# A nanobody against a pentatricopeptide repeat protein

The starting design is a nanobody whose three binding loops, the CDRs, meet helices and loops of a pentatricopeptide repeat-containing protein from flowering plants. All structures and binding outcomes here are computed predictions, and none is measured in an assay.

Target: MGFLWEDDGCRCSPNTQPCMFLIKLFKRNEKVEMALQLWNDMVEKGFGSYILVSDVLFDLLCDMGKLVEAEKCFLQMVEKGQKPSNVSFRRIKVLMELAKKHDAIQNLSEKMAIFGSSIRAPESMDEKECSNSAS

Starting nanobody: QVQLVESGGGLVQPGRSLRLSCAASGYVSSKAVVAWYRQAPGKQRELVASIFGDGLTVYADSVKGRFTISRDNGKNTVYLQMNSLKPEDTAVYYCNVVSKGYWGQGTQVTVSS

Folding the sequences together gives this model.
Amino acid sequence: MGFLWEDDGCRCSPNTQPCMFLIKLFKRNEKVEMALQLWNDMVEKGFGSYILVSDVLFDLLCDMGKLVEAEKCFLQMVEKGQKPSNVSFRRIKVLMELAKKHDAIQNLSEKMAIFGSSIRAPESMDEKECSNSAS
Amino acid sequence: QVQLVESGGGLVQPGRSLRLSCAASGYVSSKAVVAWYRQAPGKQRELVASIFGDGLTVYADSVKGRFTISRDNGKNTVYLQMNSLKPEDTAVYYCNVVSKGYWGQGTQVTVSS
């Protein structure tokens, strides 16, 4: 998607609204693989707007019961210093409980607790948020 | 929005079988995670079985080997086959489309002599 990605990466992407449009379209049409491809491209290029996209992605993955993929995307966000939303975390936990994946629940819970106890610099003050996409 | 309707409950003797059905009144993805829960009088609602879009099935220990959850995507229906029923299986059984929070009204299963 030429209009979604610029060579400069994540400095201040003008493509945030197209990413939101595409992920919502993929969710409506249940296109899991396309949604994951868009997500991976956004994460690799360092778009701060992928935080906003993540709730839509997690909603789709949970609707389709894609626990392995949801866990992977969750951990990708944590690795990049981005806090997944509490809503998405709760939805993933419910599904993991149904699958009896208690070790995975514990791991994700520990990762979320680290955000609550750590210095808040990466979440609020960084350029992770390519903000021309908000609202 | 979507209504779920459970059916197939009833009064049966110990050792007999019942098959519960959960049908949706509208669109539910064939990949949706569906779970059966039950609630006995005076007890908390508990998970009985779940089925994932890839076919993974998970059972409570108390029903493993006796109950089977299955899905017929052509009929948009999820089933709970309950064999070797015991008095402790007596409960109202509910189906739930987990990510959407769709619940049915429940169907009574009573196992007694």

Numbering is sequential along each chain. The nanobody's CDR1 reaches target Glu30 and Met64, its CDR2 covers target Leu67, Leu98 and Ala99, and its CDR3 lies against target Cys62, Asp63 and Leu95. Every replacement is made in the nanobody, on the best design so far, called the baseline.

## The Met64 edge and the Leu98 patch

Might replacing lysine 31 with tyrosine and phenylalanine 52 with aspartate be expected to weaken binding?

Prediction: Yes, greatly, and the mutant cannot be placed reliably. In the baseline, Lys31 touches target Met64 and Phe52 covers target Gly65, Leu67, Leu98 and Ala99. A charge probably suits that nonpolar patch badly, though either replacement could be responsible.

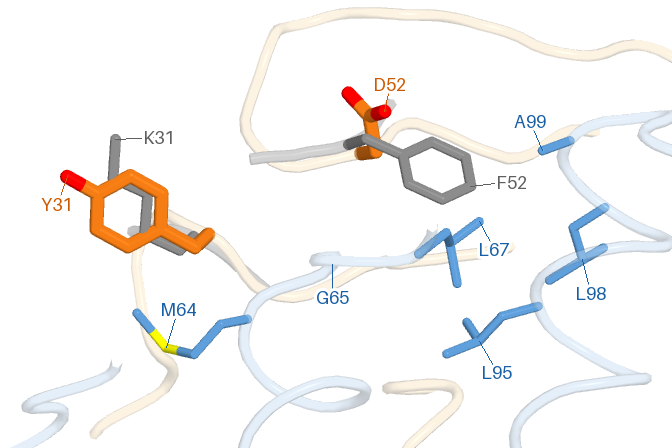
Phenylalanine 52 to aspartate and lysine 31 to tyrosine near target Met64, Leu67 and Leu98, with old side chains gray, new ones orange and target residues blue. Dashes in these pictures mark polar contacts in a single prediction; the discussion ignores those that don't recur across predictions.

Does changing lysine 31 to proline, alanine 35 to lysine and serine 99 to lysine gain or lose affinity?

Prediction: It loses a great deal, leaving no dependable pose. Baseline Ser99 in CDR3 hydrogen-bonds to target Asp63 and the Arg91 backbone, while Ala35 grazes target Leu98. Long, charged lysines may fit poorly here, and proline may distort CDR1.

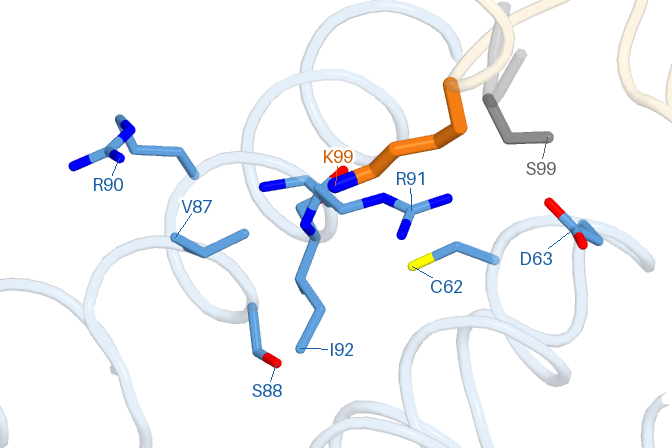
Serine 99 to lysine, overlaid on the baseline pose, near target Asp63 and Arg91.

Is the mutant with phenylalanine 52 to leucine and serine 99 to proline better, worse or the same?

Prediction: Far worse, with its position uncertain. Leucine lacks the flat ring that covers the target's nonpolar patch, and proline cannot donate serine's hydrogen bonds. Either could matter.

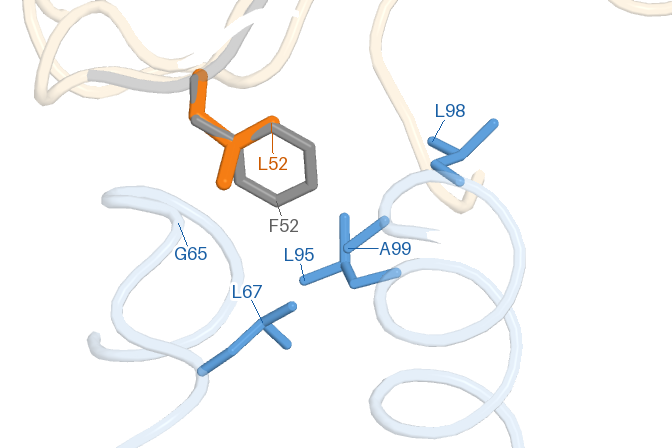
Phenylalanine 52 to leucine, overlaid on the baseline pose, near target Leu67 and Leu98.

Is lysine 31 to asparagine favorable or unfavorable for binding?

Prediction: Favorable, and it enters the baseline. Asn31 still touches target Met64. Nanobody Ser29 trades its hydrogen bond to target Glu30 for contact with Met64, and Ser99 switches its bond from target Asp63 to the Cys62 backbone. These exchanges do not clearly explain the gain.

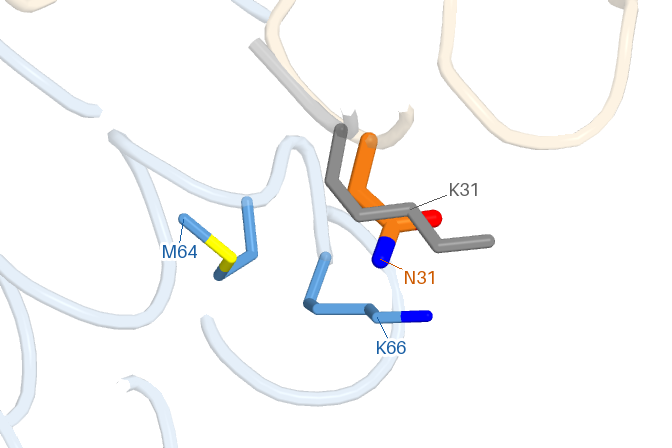
Lysine 31 to asparagine beside target Met64 and Lys66.

Might phenylalanine 52 to glycine with valine 58 to threonine be expected to bind more poorly?

Prediction: Yes, much more poorly, and no trustworthy complex emerges. Both original CDR2 residues rest on target Leu98 and Ala99. Glycine removes the ring entirely, plausibly a greater disturbance than threonine, which resembles valine in shape.

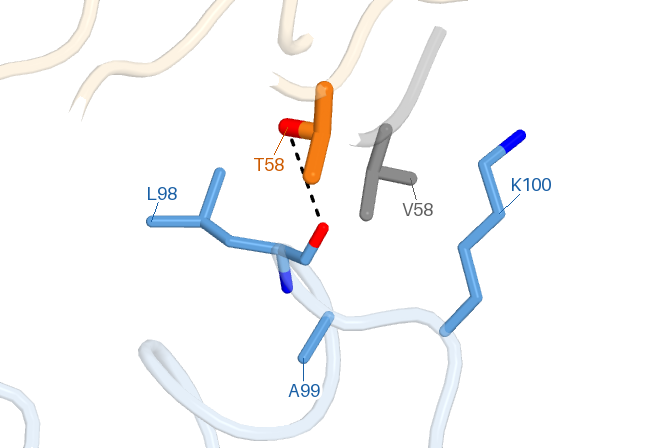
Valine 58 to threonine near target Leu98, Ala99 and Lys100.

## CDR3 and the rim of the site

Does valine 34 to isoleucine with serine 99 to phenylalanine gain or lose affinity?

Prediction: It gains, and both replacements are carried forward. Phe99 gives up serine's hydrogen bond but spreads across target Cys62, Asp63, Arg91, Val94 and Leu95. Nanobody Val33 and Val98 lose their packing against Leu95, while Ser29 regains target Glu30. Residue 34 makes no lasting contact, so the ring is the likelier cause, though it is not tested alone.

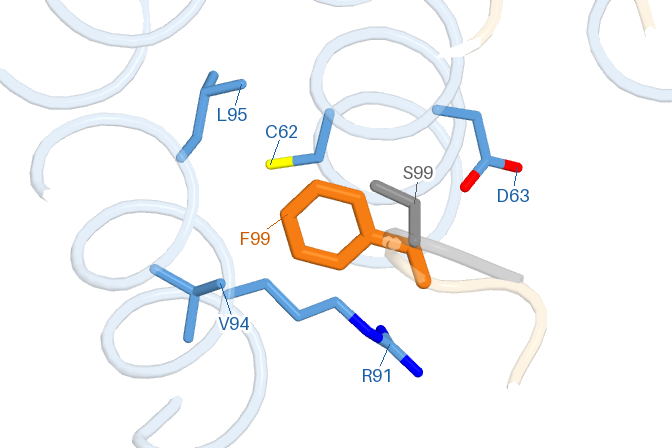
Serine 99 to phenylalanine among target Cys62, Arg91, Val94 and Leu95.

How does serine 29 to glycine, with valine 58 to leucine and lysine 100 to arginine, compare with the baseline?

Prediction: Far worse, with no reliable placement. Glycine removes the hydroxyl that bonds to target Glu30. Leucine adds bulk beside target Ala99, and arginine reshapes the partner in a salt bridge to target Asp63. Their effects cannot be separated.

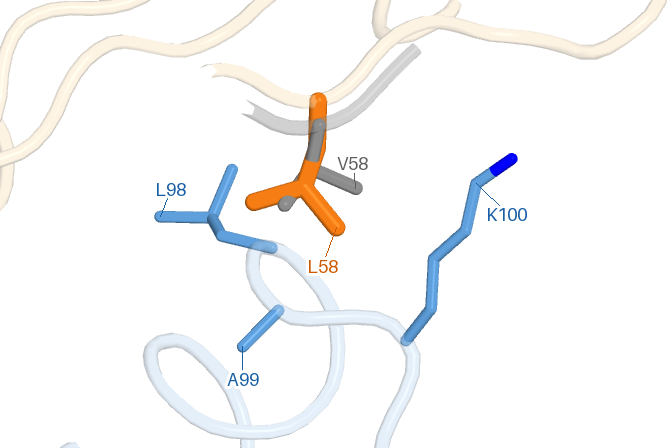
Valine 58 to leucine near target Leu98, Ala99 and Lys100.

Is valine 33 to alanine, with serine 50 to tyrosine and phenylalanine 99 to tyrosine, favorable or unfavorable?

Prediction: Strongly unfavorable, and the pose is unresolved. Baseline Ser50 hydrogen-bonds to the backbone of target Leu98, where a ring may not fit. Alanine also trims a lightly touching side chain, and Tyr99 brings a hydroxyl to a largely nonpolar contact.

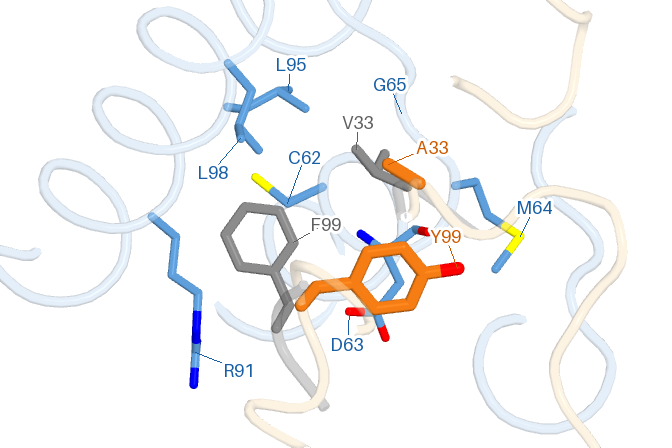
Phenylalanine 99 to tyrosine and valine 33 to alanine, overlaid on the baseline pose, near target Cys62, Arg91 and Leu95.

Might serine 29 to aspartate, asparagine 31 to aspartate and serine 50 to phenylalanine together be expected to weaken binding?

Prediction: Yes, severely, leaving the mutant without a credible position. Asp29 could repel target Glu30, Asp31 adds charge beside target Met64, and Phe50 cannot make serine's hydrogen bond. Any of these may contribute.

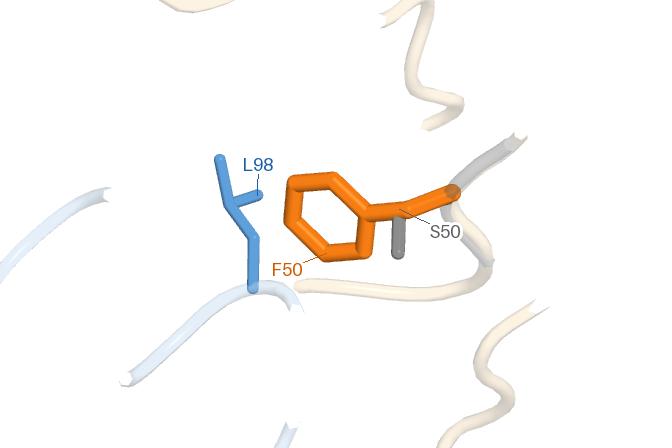
Serine 50 to phenylalanine, overlaid on the baseline pose, beside target Leu98.

Does threonine 57 to isoleucine with valine 58 to asparagine gain or lose affinity?

Prediction: Neither; affinity is about conserved, and the baseline stays. Residue 57 has no steady contact. Asn58 keeps valine's contacts with target Ala99 and Lys100 and hydrogen-bonds to the Leu98 backbone. Phe52 loses target Leu67 and Phe99 loses target Asp63, perhaps offsetting that bond.

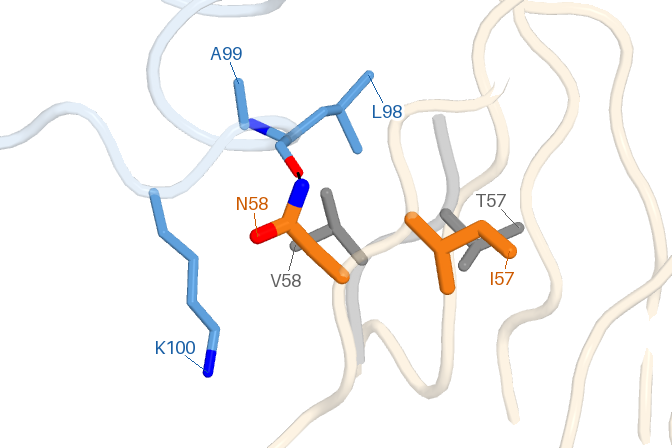
Valine 58 to asparagine and threonine 57 to isoleucine near target Leu98, Ala99 and Lys100.

Is valine 98 to proline with phenylalanine 99 to tryptophan better, worse or the same?

Prediction: Worse, despite added contacts. Pro98 still touches target Leu98. Trp99 keeps phenylalanine's partners, reaches that leucine too and hydrogen-bonds to the target's Arg91 backbone. The contacts do not explain the loss, although strain in CDR3 is possible.

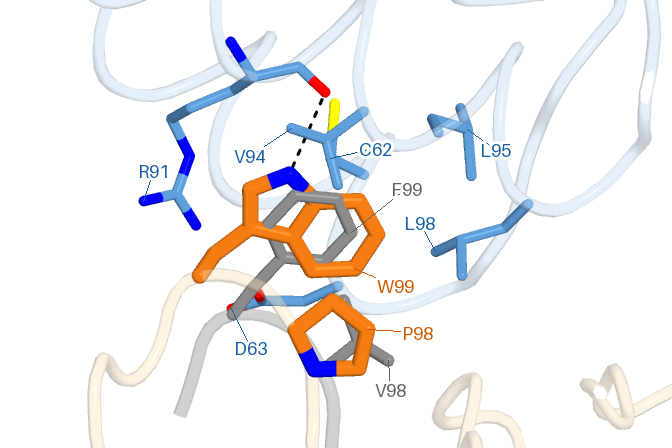
Phenylalanine 99 to tryptophan and valine 98 to proline near target Arg91, Leu95 and Leu98.

## The Leu95 helix and the Glu30 loop

Is phenylalanine 52 to histidine favorable or unfavorable?

Prediction: Strongly unfavorable. His52 keeps target Leu98 and Ala99 but loses Gly65, Leu67 and Leu95, and nanobody Ser29 loses its bond to target Glu30. This lone replacement suggests that a smaller, more polar ring covers the patch inadequately.

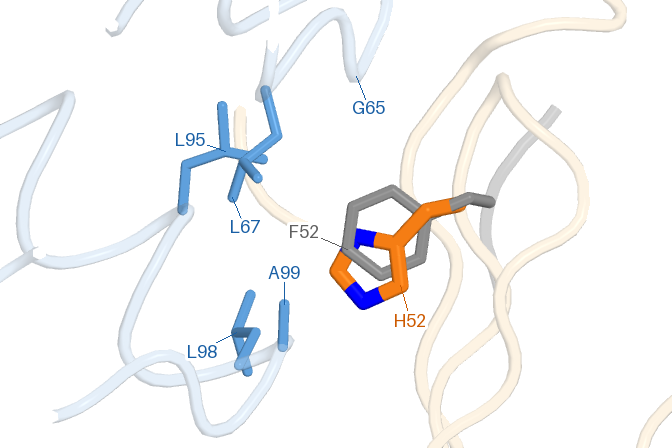
Phenylalanine 52 to histidine near target Leu67, Leu95, Leu98 and Ala99.

Might valine 33 to arginine be expected to bind more poorly?

Prediction: Yes, far more poorly, with no convincing pose. Val33 in CDR1 only brushes target Cys62, Asp63, Gly65, Leu95 and Leu98. Being surrounded by them, it probably has little room to become long and charged.

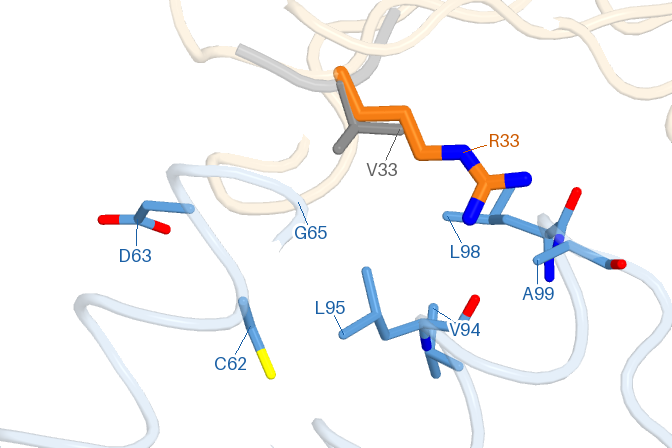
Valine 33 to arginine, overlaid on the baseline pose, near target Asp63, Leu95 and Leu98.

Does tyrosine 27 to asparagine gain or lose affinity?

Prediction: It loses affinity. Tyr27 in CDR1 lies against target Glu30 and hydrogen-bonds to it, whereas Asn27, probably too short, holds no steady contact. Phe52 also slips away from target Leu67.

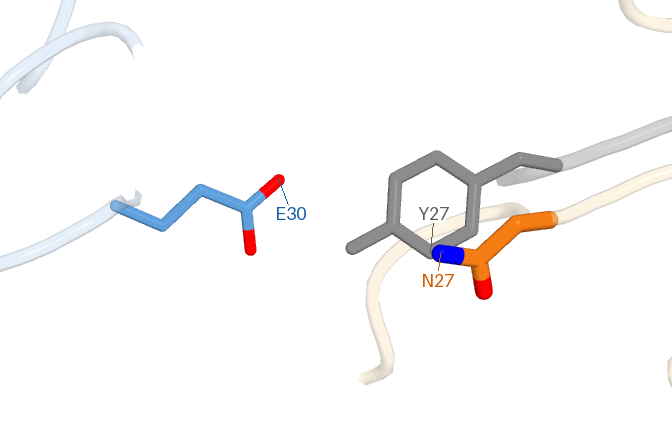
Tyrosine 27 to asparagine beside target Glu30.

Is phenylalanine 52 to tyrosine, with aspartate 54 to serine and threonine 57 to isoleucine, better, worse or the same?

Prediction: Better, and all three join the baseline. Tyr52 retains the ring's contacts and adds hydrogen bonds to the backbone of target Leu95 and Ala99. Residues 54 and 57 have no steady target contact. The new hydroxyl is therefore the likeliest explanation, although the other replacements may contribute.

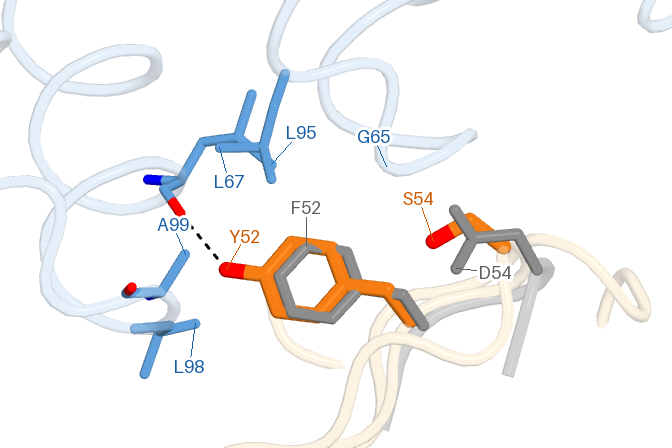
Phenylalanine 52 to tyrosine and aspartate 54 to serine near target Leu67, Leu95 and Ala99.

Is asparagine 31 to aspartate, with tyrosine 52 to leucine and phenylalanine 99 to isoleucine, favorable or unfavorable?

Prediction: Strongly unfavorable, and the arrangement is uncertain. The mutant gives up both rings that touch target Leu95, along with the tyrosine's hydrogen bonds, and puts a charge by target Met64. Smaller branched side chains probably cover this surface less well.

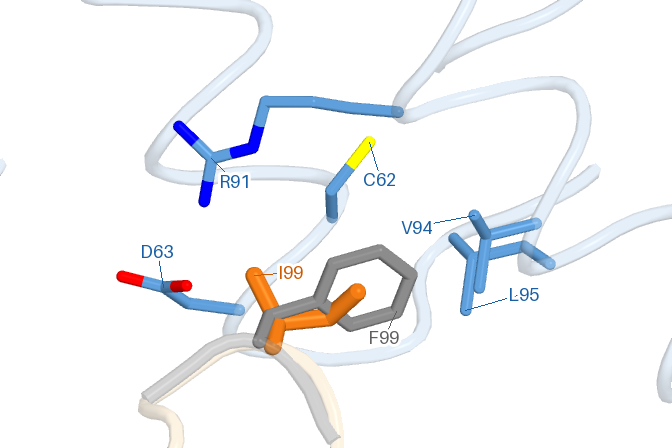
Phenylalanine 99 to isoleucine among target Cys62, Arg91, Val94 and Leu95.

Might tyrosine 27 to phenylalanine, serine 29 to isoleucine and tyrosine 52 to valine together be expected to weaken binding?

Prediction: Yes, greatly. Without their hydroxyls, residues 27 and 29 no longer hold target Glu30. Val52 keeps target Gly65, Leu67 and Leu98 but loses Leu95 and Ala99. New contacts from nanobody Leu56 and Val58 apparently do not compensate.

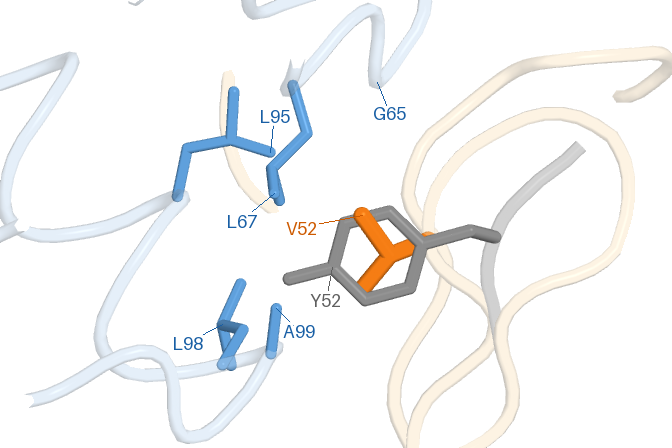
Tyrosine 52 to valine near target Leu67, Leu95, Leu98 and Ala99.

## What the target asks of a binder

The best design carries Asn31, Ile34, Tyr52, Ser54, Ile57 and Phe99. It is predicted to bind far better than the start, with a confidently modelled interface.

Final nanobody: QVQLVESGGGLVQPGRSLRLSCAASGYVSSNAVIAWYRQAPGKQRELVASIYGSGLIVYADSVKGRFTISRDNGKNTVYLQMNSLKPEDTAVYYCNVVFKGYWGQGTQVTVSS

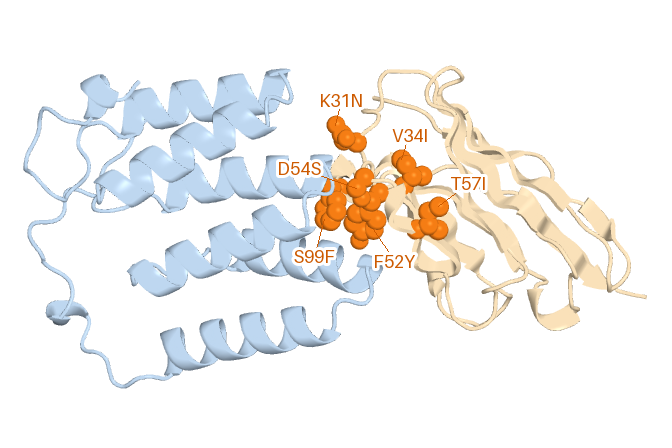
The final complex, with the target pale blue, the nanobody pale orange and side chains that differ from the start as orange spheres.

The predictions favor aromatic rings on the target's nonpolar surface: tyrosine at nanobody position 52, covering Leu67, Leu95, Leu98 and Ala99 while bonding to the backbone, and phenylalanine at 99, against Cys62, Arg91, Val94 and Leu95.

Around these, they favor hydroxyl-bearing Tyr27 and Ser29 facing target Glu30, neutral Asn31 at target Met64, and small Ser50 at the target's Leu98 backbone. Position 58 appears to accept valine or asparagine. The design also keeps salt bridges from nanobody Asp61 to target Lys100 and from nanobody Lys100 to target Asp63, though neither is tested alone.

The predictions argue against histidine at 52, arginine at 33 and asparagine at 27. Less certainly, because the evidence comes from combined replacements, they disfavor nonaromatic residues at 52, bulky rings at 50 and acidic residues at 29 or 31.